Scientist: This site mixes greasy side chains with exposed backbone groups, so a binder has to cover the first while offering hydrogen bonds to the second. The target is an antibiotic biosynthesis monooxygenase from Alphaproteobacteria, and the binder is a nanobody. Both are numbered sequentially, with no antibody scheme.

Target sequence: MTKHTIETVIFRLNDGVSQQEFAKLAHSINDFVAKRDGFIARRLSSSDDGLWIEHVEWATHDAAMAAAAAIENEPGLEPVMKAIDGATLKMHHTALEVSVN

Starting nanobody: ELQLVESGGGLVQAGGSLTVSCAASGRTIFIQIMGWSRQAPGKERELVAGIDKDGDTYYADSVKGRFTISRDNAKNTLYLQMNSLKPEDTAMYYCAATFDGSPPGVSVSDYHYWGQGTQVTVSG

The predicted pose of the binder on its target:
């Protein structure tokens, strides 16, 4: 049984970007991920102190890695990428071990 | 597109020192681990050093104590300082990167982006 891959991205925003403003910008990533082979689900959440966590479920590790490569060059994502404090960004890919819906 | 461009290779005498550099460009925000590999003629590519965002490093046994990896996050540049060079260090040196912070960065298979390489030749 092939386990799905969870891509977790943890980051903070640059000064001057509000959480409401970023949530609007982050919608632009939905069209990108929806067209990627192996995409299953995306959840983006935040805390009151400004921590953001992106959780993306992929069918395979290769699909997650291919999407991470492709987003690098996706047009129209510059505003959302510029809002992120890159020094704070951490990314991990893990096997989905337990899921309930 | 993430691009990795190496420079600083050249000819050096045995016992000498050389620094190679790698400039990363594109959406470098996603880079989690960077590393250096090398490939000598007729040999397989081997990872010689790696460094993550926190500054934690890996070195292959063959270069430990002689090579130092470092990265300048402000310039998106990776360095390899090579001291006490030996003829056996002669190889094409490749810059490597990955967006995945989960693997330890200790093998070639942990890396997903590669430069075109810079030649280091150690005479003597």
């Amino acid at each position: 049984m092939t386990k799905h891959t969870i891509e977790t991205v943890i980051f903070r925003l640059n000064d001057g970007v509000s959480q409401q403003e970023f949530a609007k910008l982050a919608h632009s990533i939905n069209d990108f991920v929806a067209k990627r082979d192996g995409f299953i689900a995306r959840r983006l959440s935040s805390s009151d102190d400004g921590l953001w966590i992106e959780h993306v479920e992929w069918a395979t590790h290769d699909a997650a890695m291919a999407a991470a490569a492709a987003i690098e060059n996706e047009p129209g994502l510059e505003p959302v990428m510029k809002a992120i404090d890159g020094a704070t960004l951490k990314m991990h890919h893990t096997a989905l071990e337990v899921s309930v819906n | 597109e993430l691009q990795l461009v190496e420079s600083g290779g050249g000819l050096v005498q045995a016992g000498g020192s050389l620094t190679v550099s790698c400039a990363a460009s594109g959406r470098t925000i996603f880079i989690q681990i960077m590393g250096w590999s090398r490939q000598a003629p007729g040999k397989e590519r081997e990872l010689v050093a790696g460094i993550d965002k926190d500054g934690d490093t890996y070195y292959a046994d063959s270069v430990k104590g002689r090579f130092t990896i470092s990265r300048d996050n402000a310039k998106n540049t990776l360095y390899l300082q090579m001291n006490s060079l030996k003829p056996e260090d002669t190889a094409m040196y490749y810059c490597a990167a990955t967006f995945d912070g989960s693997p330890p960065g200790v093998s070639v298979s942990d890396y997903h982006y590669w430069g075109q390489g810079t030649q280091v030749t150690v005479s003597g």

How do they meet?

Colleague: The structures, like every gain, loss or tie, are computational estimates rather than measurements. In the binder's CDR1 loop, Arg27 reaches target Glu72, Ile29 and Phe30 lie against a hydrophobic patch, and Gln32 meets the target's backbone. CDR2 approaches target Lys90, while CDR3 spans the target strand from Lys90 to His93 and the helix bearing Met65 and Ala68.

Scientist: Suppose T98I/S102M is present in CDR3. Does the nanobody become a poorer binder?

Colleague: Yes, it is predicted to be poorer. Binder Ser102 hydrogen-bonds to target His92 and the backbone of His93, whereas methionine only grazes His93. Losing the hydroxyl may be the cost, though position 98, without a steady target contact in either form, could matter indirectly.

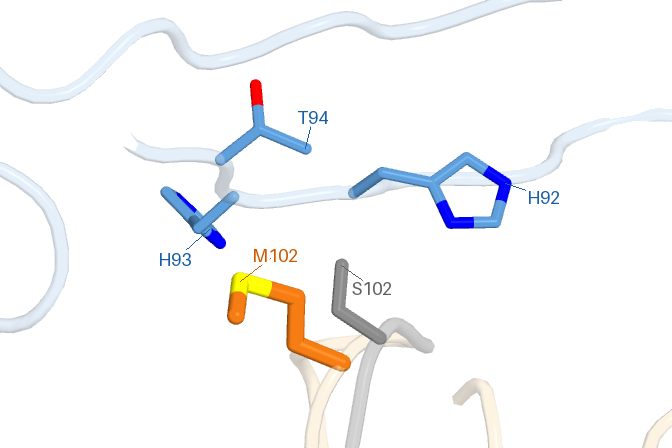
S102M beside target His92, His93 and Thr94, with the old side chain gray, the new one orange and the target's residues blue. Dashes in these pictures mark polar contacts in a single prediction; a bond that most other predictions lack is treated as absent in the text.

Scientist: Is complex formation favoured or disfavoured by K53R/D100E?

Colleague: Disfavoured, in the prediction. In CDR2, Arg53 keeps lysine's contacts. In CDR3, the longer Glu100 hydrogen-bonds to target His61 but gives up aspartate's bonds to target His93. That exchange is the likelier cause, although the edits are not separated.

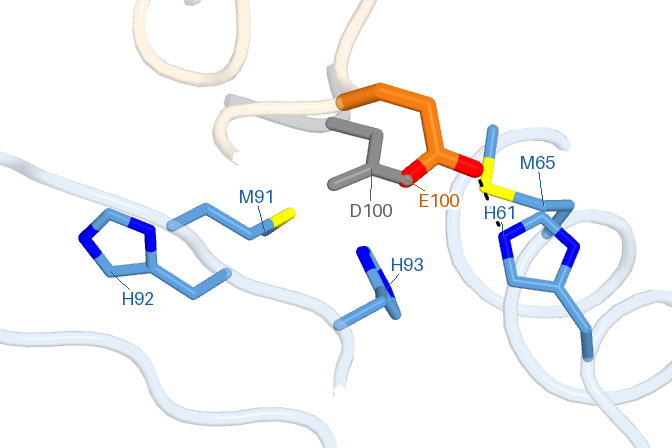
D100E with target His61, Met65 and His93.

Scientist: Does G101D impair binding?

Colleague: Yes, modelled binding is impaired. Gly101 in CDR3 pairs its backbone with that of target Met91. Aspartate rests against target His92 without that hydrogen bond, and binder Ile29 loses target Leu89. A charged group may be hard to accommodate so close to the strand.

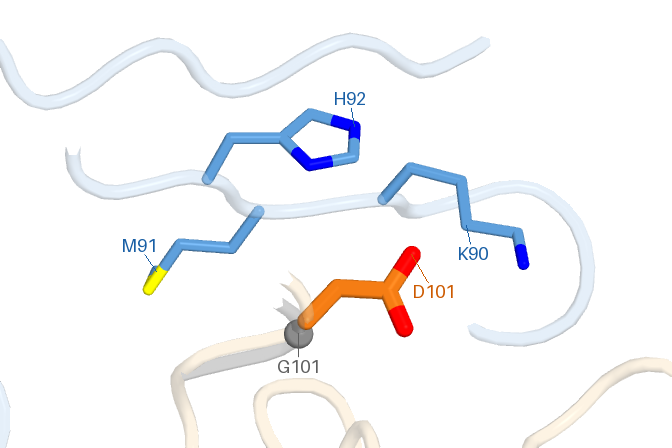
G101D with target Lys90, Met91 and His92.

Scientist: Should G101L count as a gain of binding?

Colleague: No, its predicted effect is neutral. Leucine preserves the backbone bond and leans on target Lys90 and His92, while binder Lys53 stops packing against Lys90. There appears to be room for a side chain, but no net benefit, so the start remains the best design so far.

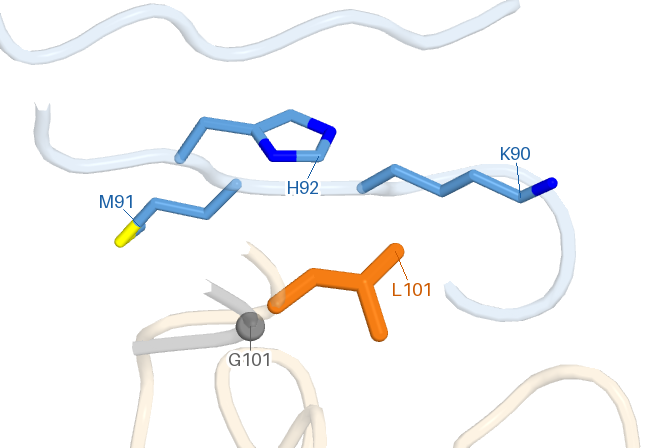
G101L with target Lys90, Met91 and His92.

Scientist: Compared with that design, does Q32Y/T98F have improved binding?

Colleague: No, predicted binding declines sharply. Binder Gln32 hydrogen-bonds to the backbone of target Leu89 and Met91, while binder Thr98 has no steady contact. This candidate cannot be placed reliably, so its contacts are unknown. Losing the amide could be responsible, as could the bulk of either ring.

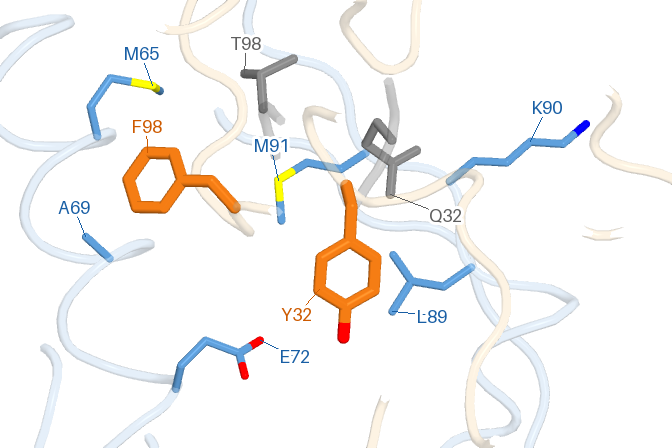
Q32Y/T98F with target Met65, Ala69, Glu72 and Leu89 through Met91.

Scientist: How does I29M/F99I look for binding?

Colleague: Promising: computed binding improves, and both edits are carried forward. In CDR3, Phe99 touches target Ala68, whereas Ile99 nestles against target Met65, Met91 and His93. In CDR1, Met29 keeps target Gly86 and trades Ile84 and Leu89 for Met81. Binder Arg27 loses its bond to target Ile71. The smaller, branched isoleucine may fit better between helix and strand, but the credit belongs to the pair.

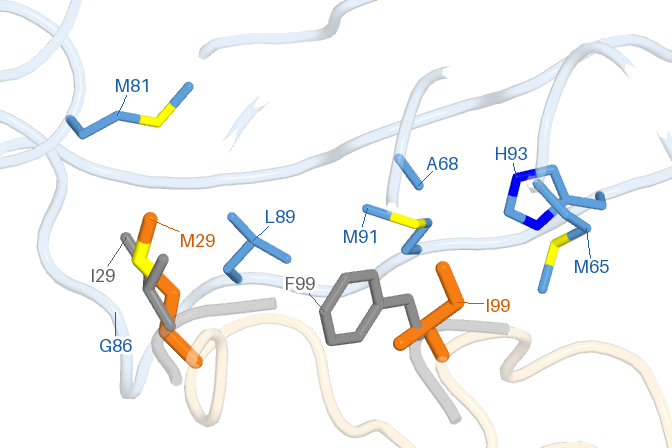
I29M/F99I with target Met65, Ala68, Met81, Gly86, Met91 and His93.

Scientist: Suppose Q32M is added. Is the result a poorer binder?

Colleague: Yes, a far poorer one by prediction, with no dependable bound arrangement. Methionine is about glutamine's size but cannot replace its hydrogen bonds to the backbone of target Leu89 and Met91. This lone edit suggests that the amide itself matters.

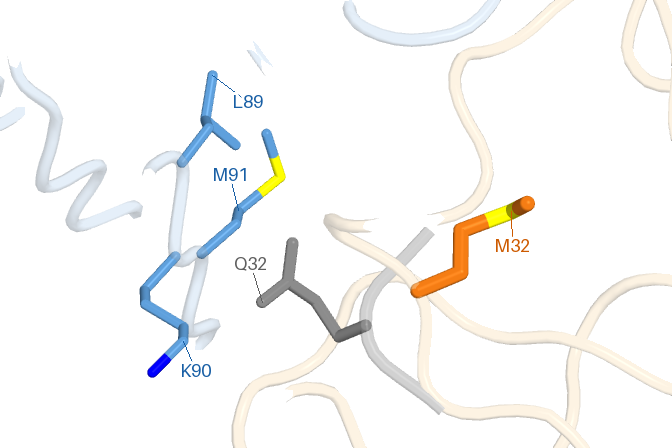
Q32M, laid onto the earlier design's pose, with target Leu89, Lys90 and Met91.

Scientist: Does F30L/D100H favour or disfavour the complex?

Colleague: It strongly disfavours the modelled complex. Binder Phe30 sits against target Ile71, Met81, Leu89 and Met91, while leucine makes only glancing contacts. Binder His100 touches target Met65 and His93 but lacks aspartate's bond to the His93 backbone. Other contacts shift, and binder Gln32 loses its bond to target Leu89. Both poorer filling and lost hydrogen bonds could contribute.

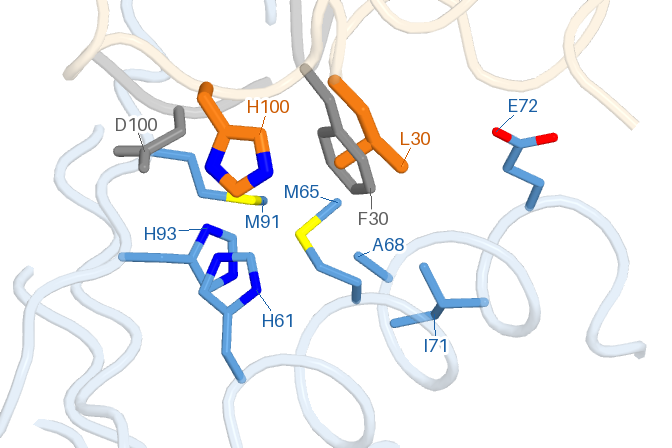
F30L/D100H with target Met65, Ala68, Ile71, Met91 and His93.

Scientist: Does K53S impair binding?

Colleague: Yes, binding is expected to suffer. Binder Lys53 reaches the backbone of target Gly86 and Leu89. Serine, probably too short for that, hydrogen-bonds to target Lys90 instead. Binder Ser102 also loses its bond to the backbone of target His93.

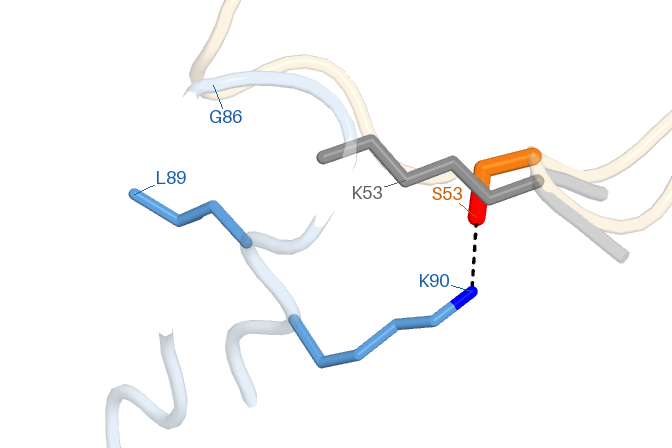
K53S with target Gly86, Leu89 and Lys90.

Scientist: Is H112D a gain-of-binding candidate?

Colleague: No, predicted binding is unchanged, and the edit is not kept. His112 in CDR3 only brushes target His61 and Met65, and aspartate rests against Met65. Tolerating such different chemistry suggests a peripheral position.

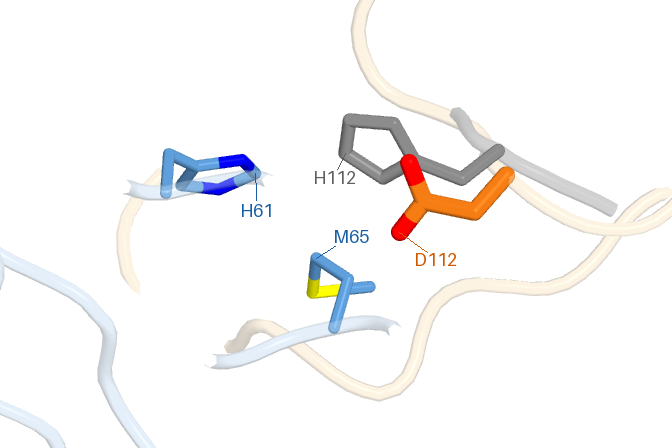
H112D with target His61 and Met65.

Scientist: Against the best design so far, does the R27H version bind better?

Colleague: Yes, computed binding improves, and the edit stays. His27 in CDR1 retains arginine's packing and backbone hydrogen bond with target Glu72, and adds target Ala68 and Ala69. A compact ring may suit the shallow surface of those alanines. Binder Met29, Phe30 and Tyr113 also gain contacts with target Leu89, Ala68 and Met65 respectively, although binder Ser102 loses its bond to target His93.

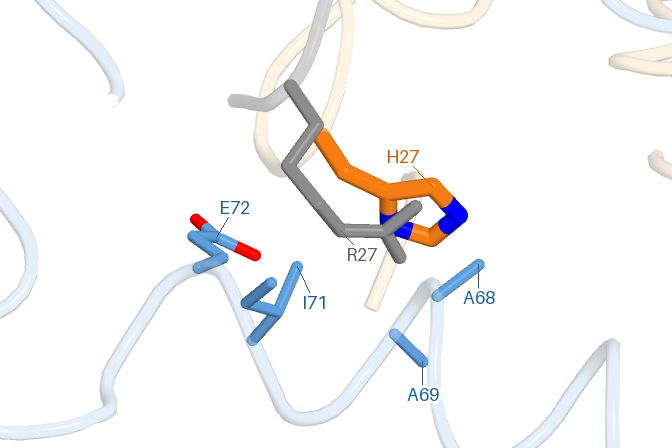
R27H with target Ala68, Ala69, Ile71 and Glu72.

Scientist: How does D52N/S102Q look?

Colleague: Unremarkable, with predicted binding unchanged, so the pair is left out. Position 52 in CDR2 has no steady target contact either way. Binder Gln102 keeps one of serine's two bonds to target His92 and adds packing and a backbone bond at target His93. Binder Asp100 switches from that backbone to the side chains of target His61 and His93, while binder Glu1 and His112 each lose a contact. These changes may cancel.

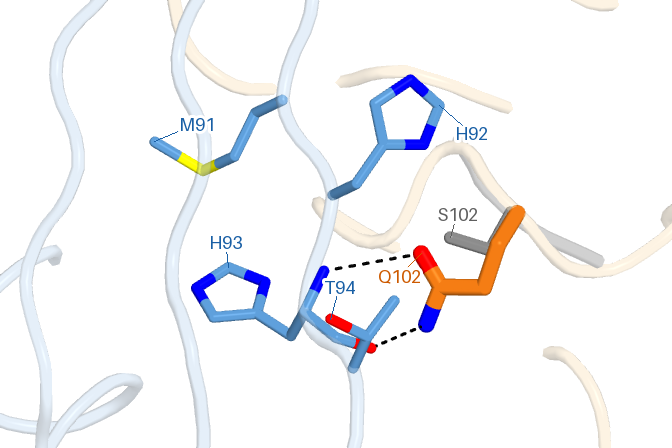
S102Q with target Met91, His92, His93 and Thr94.

Scientist: Suppose D52N is added alone. Does that make a poorer binder?

Colleague: No, it is predicted to be about as good, and is not kept. Neither side chain steadily engages the target. This suggests that S102Q also has little net effect in the previous candidate.

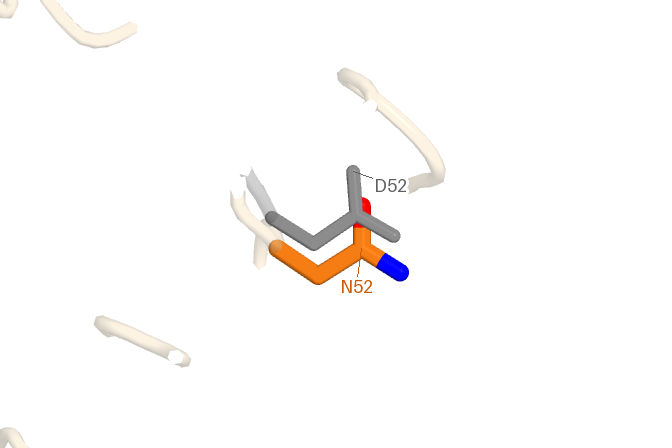
D52N, with no target residue close enough to be drawn.

Scientist: Is complex formation favoured or disfavoured by G26Y/G101H?

Colleague: Disfavoured, as modelled. In CDR1, Gly26 skims target Glu72, and tyrosine adds only faint contacts. Binder His101 keeps the bond to target Met91 and packs much as the neutral leucine does. Binder Thr28 gains a bond to target Glu72, but binder Glu1 loses one, and His27 leaves both target alanines. That points tentatively to a disturbed CDR1.

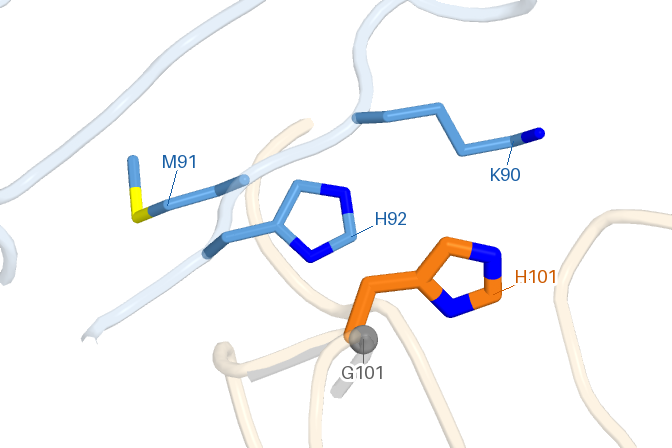
G101H with target Lys90, Met91 and His92.

Scientist: Does G26R/D54Y impair binding?

Colleague: Yes, predicted binding is severely impaired. Binder Arg26 gains a hydrogen bond to target Asn73, but in CDR2, Tyr54 merely lies against target Lys90, where aspartate forms a salt bridge. Binder Glu1 and His27 lose the same contacts as in the previous candidate. The missing charge pair and the replaced glycine may both be costly.

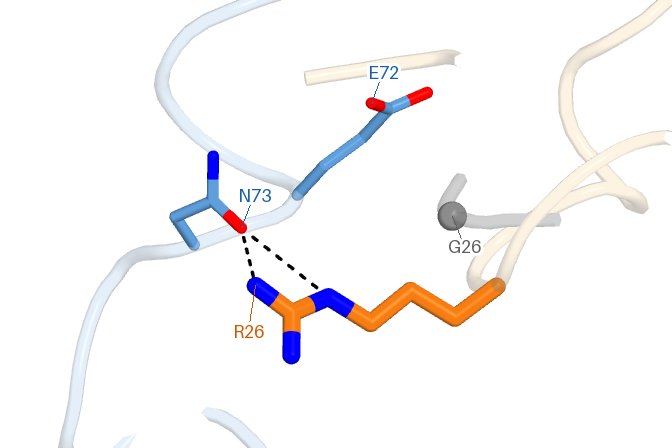
G26R with target Glu72 and Asn73, the old binder laid onto the new pose.

Scientist: Should I99F/P104R be considered a gain of binding?

Colleague: No, it is expected to lose binding. Restoring binder Phe99 exchanges target Met65, Met91 and His93 for Ala68 and Ala69, and binder His27 and Tyr113 each lose a helix contact. Position 104 in CDR3 has no steady contact before or after. This fits a preference for isoleucine at 99, though removing proline could also alter the loop.

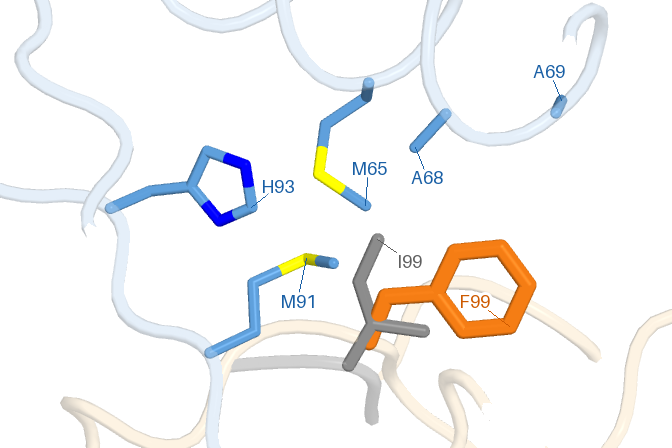
I99F with target Met65, Ala68, Ala69, Met91 and His93.

Scientist: Does the M29N version improve on the best design so far?

Colleague: No, computed binding declines. Binder Met29 covers target Gly86 and Leu89, whereas asparagine keeps only Gly86, and binder His27 loses target Ala68. A short polar side chain seems ill suited to this greasy patch.

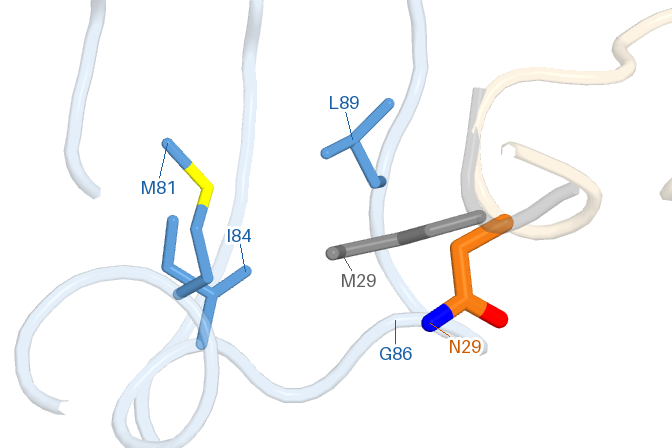
M29N with target Met81, Ile84, Gly86 and Leu89.

Scientist: How does S102Q/P103L look for binding?

Colleague: Promising: predicted binding improves, and both CDR3 edits are kept. Gln102 again trades a bond to target His92 for contacts with His93, and binder Asp100 again switches to the side chains of target His61 and His93. Neither proline nor leucine at 103 steadily touches the target. Since S102Q brings no gain alongside D52N, the contacts do not explain this one. Replacing proline may help the loop settle, but P103L is never seen alone.

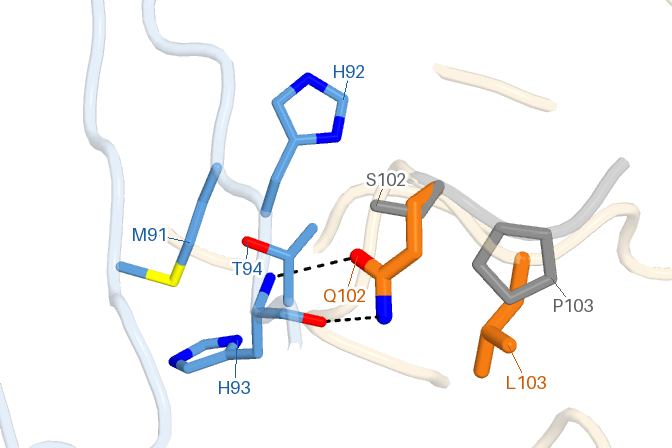
S102Q/P103L with target Met91, His92, His93 and Thr94.

Scientist: Which design is best overall?

Colleague: That candidate, which carries R27H/I29M/F99I/S102Q/P103L. It is predicted to bind far better than the start, with a confidently modelled interface.

Final sequence: ELQLVESGGGLVQAGGSLTVSCAASGHTMFIQIMGWSRQAPGKERELVAGIDKDGDTYYADSVKGRFTISRDNAKNTLYLQMNSLKPEDTAMYYCAATIDGQLPGVSVSDYHYWGQGTQVTVSG

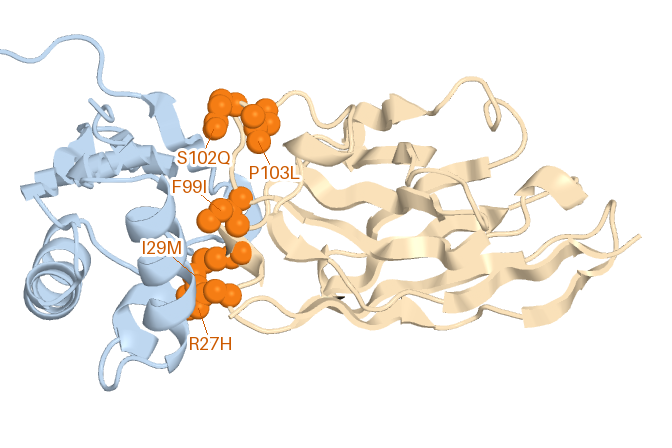
The whole final complex, with the target pale blue, the binder pale orange and the side chains that differ from the start as orange spheres.

Scientist: What does this target want from a binder?

Colleague: The predictions favour hydrogen bonds along the target's stretch from Gly86 to His93. On the binder, that means an amide at Gln32, a long donor at Lys53, a short carboxylate at Asp100 and an intact backbone bond at 101, with Asp54 opposite target Lys90. Glutamine at binder position 102 is favoured together with leucine at 103.

Around those bonds, they favour close packing by the binder: a compact histidine at 27, a hydrophobic side chain at 29, an aromatic ring at 30 and a branched isoleucine at 99. The preferences at 30, 54, 99, 100, 102 and 103 rest on paired edits and are less certain.

Above all, the predictions argue against removing the binder's amide at 32. They also disfavour serine at 53, asparagine at 29 and aspartate at 101, and, more tentatively, bulky replacements for binder Gly26.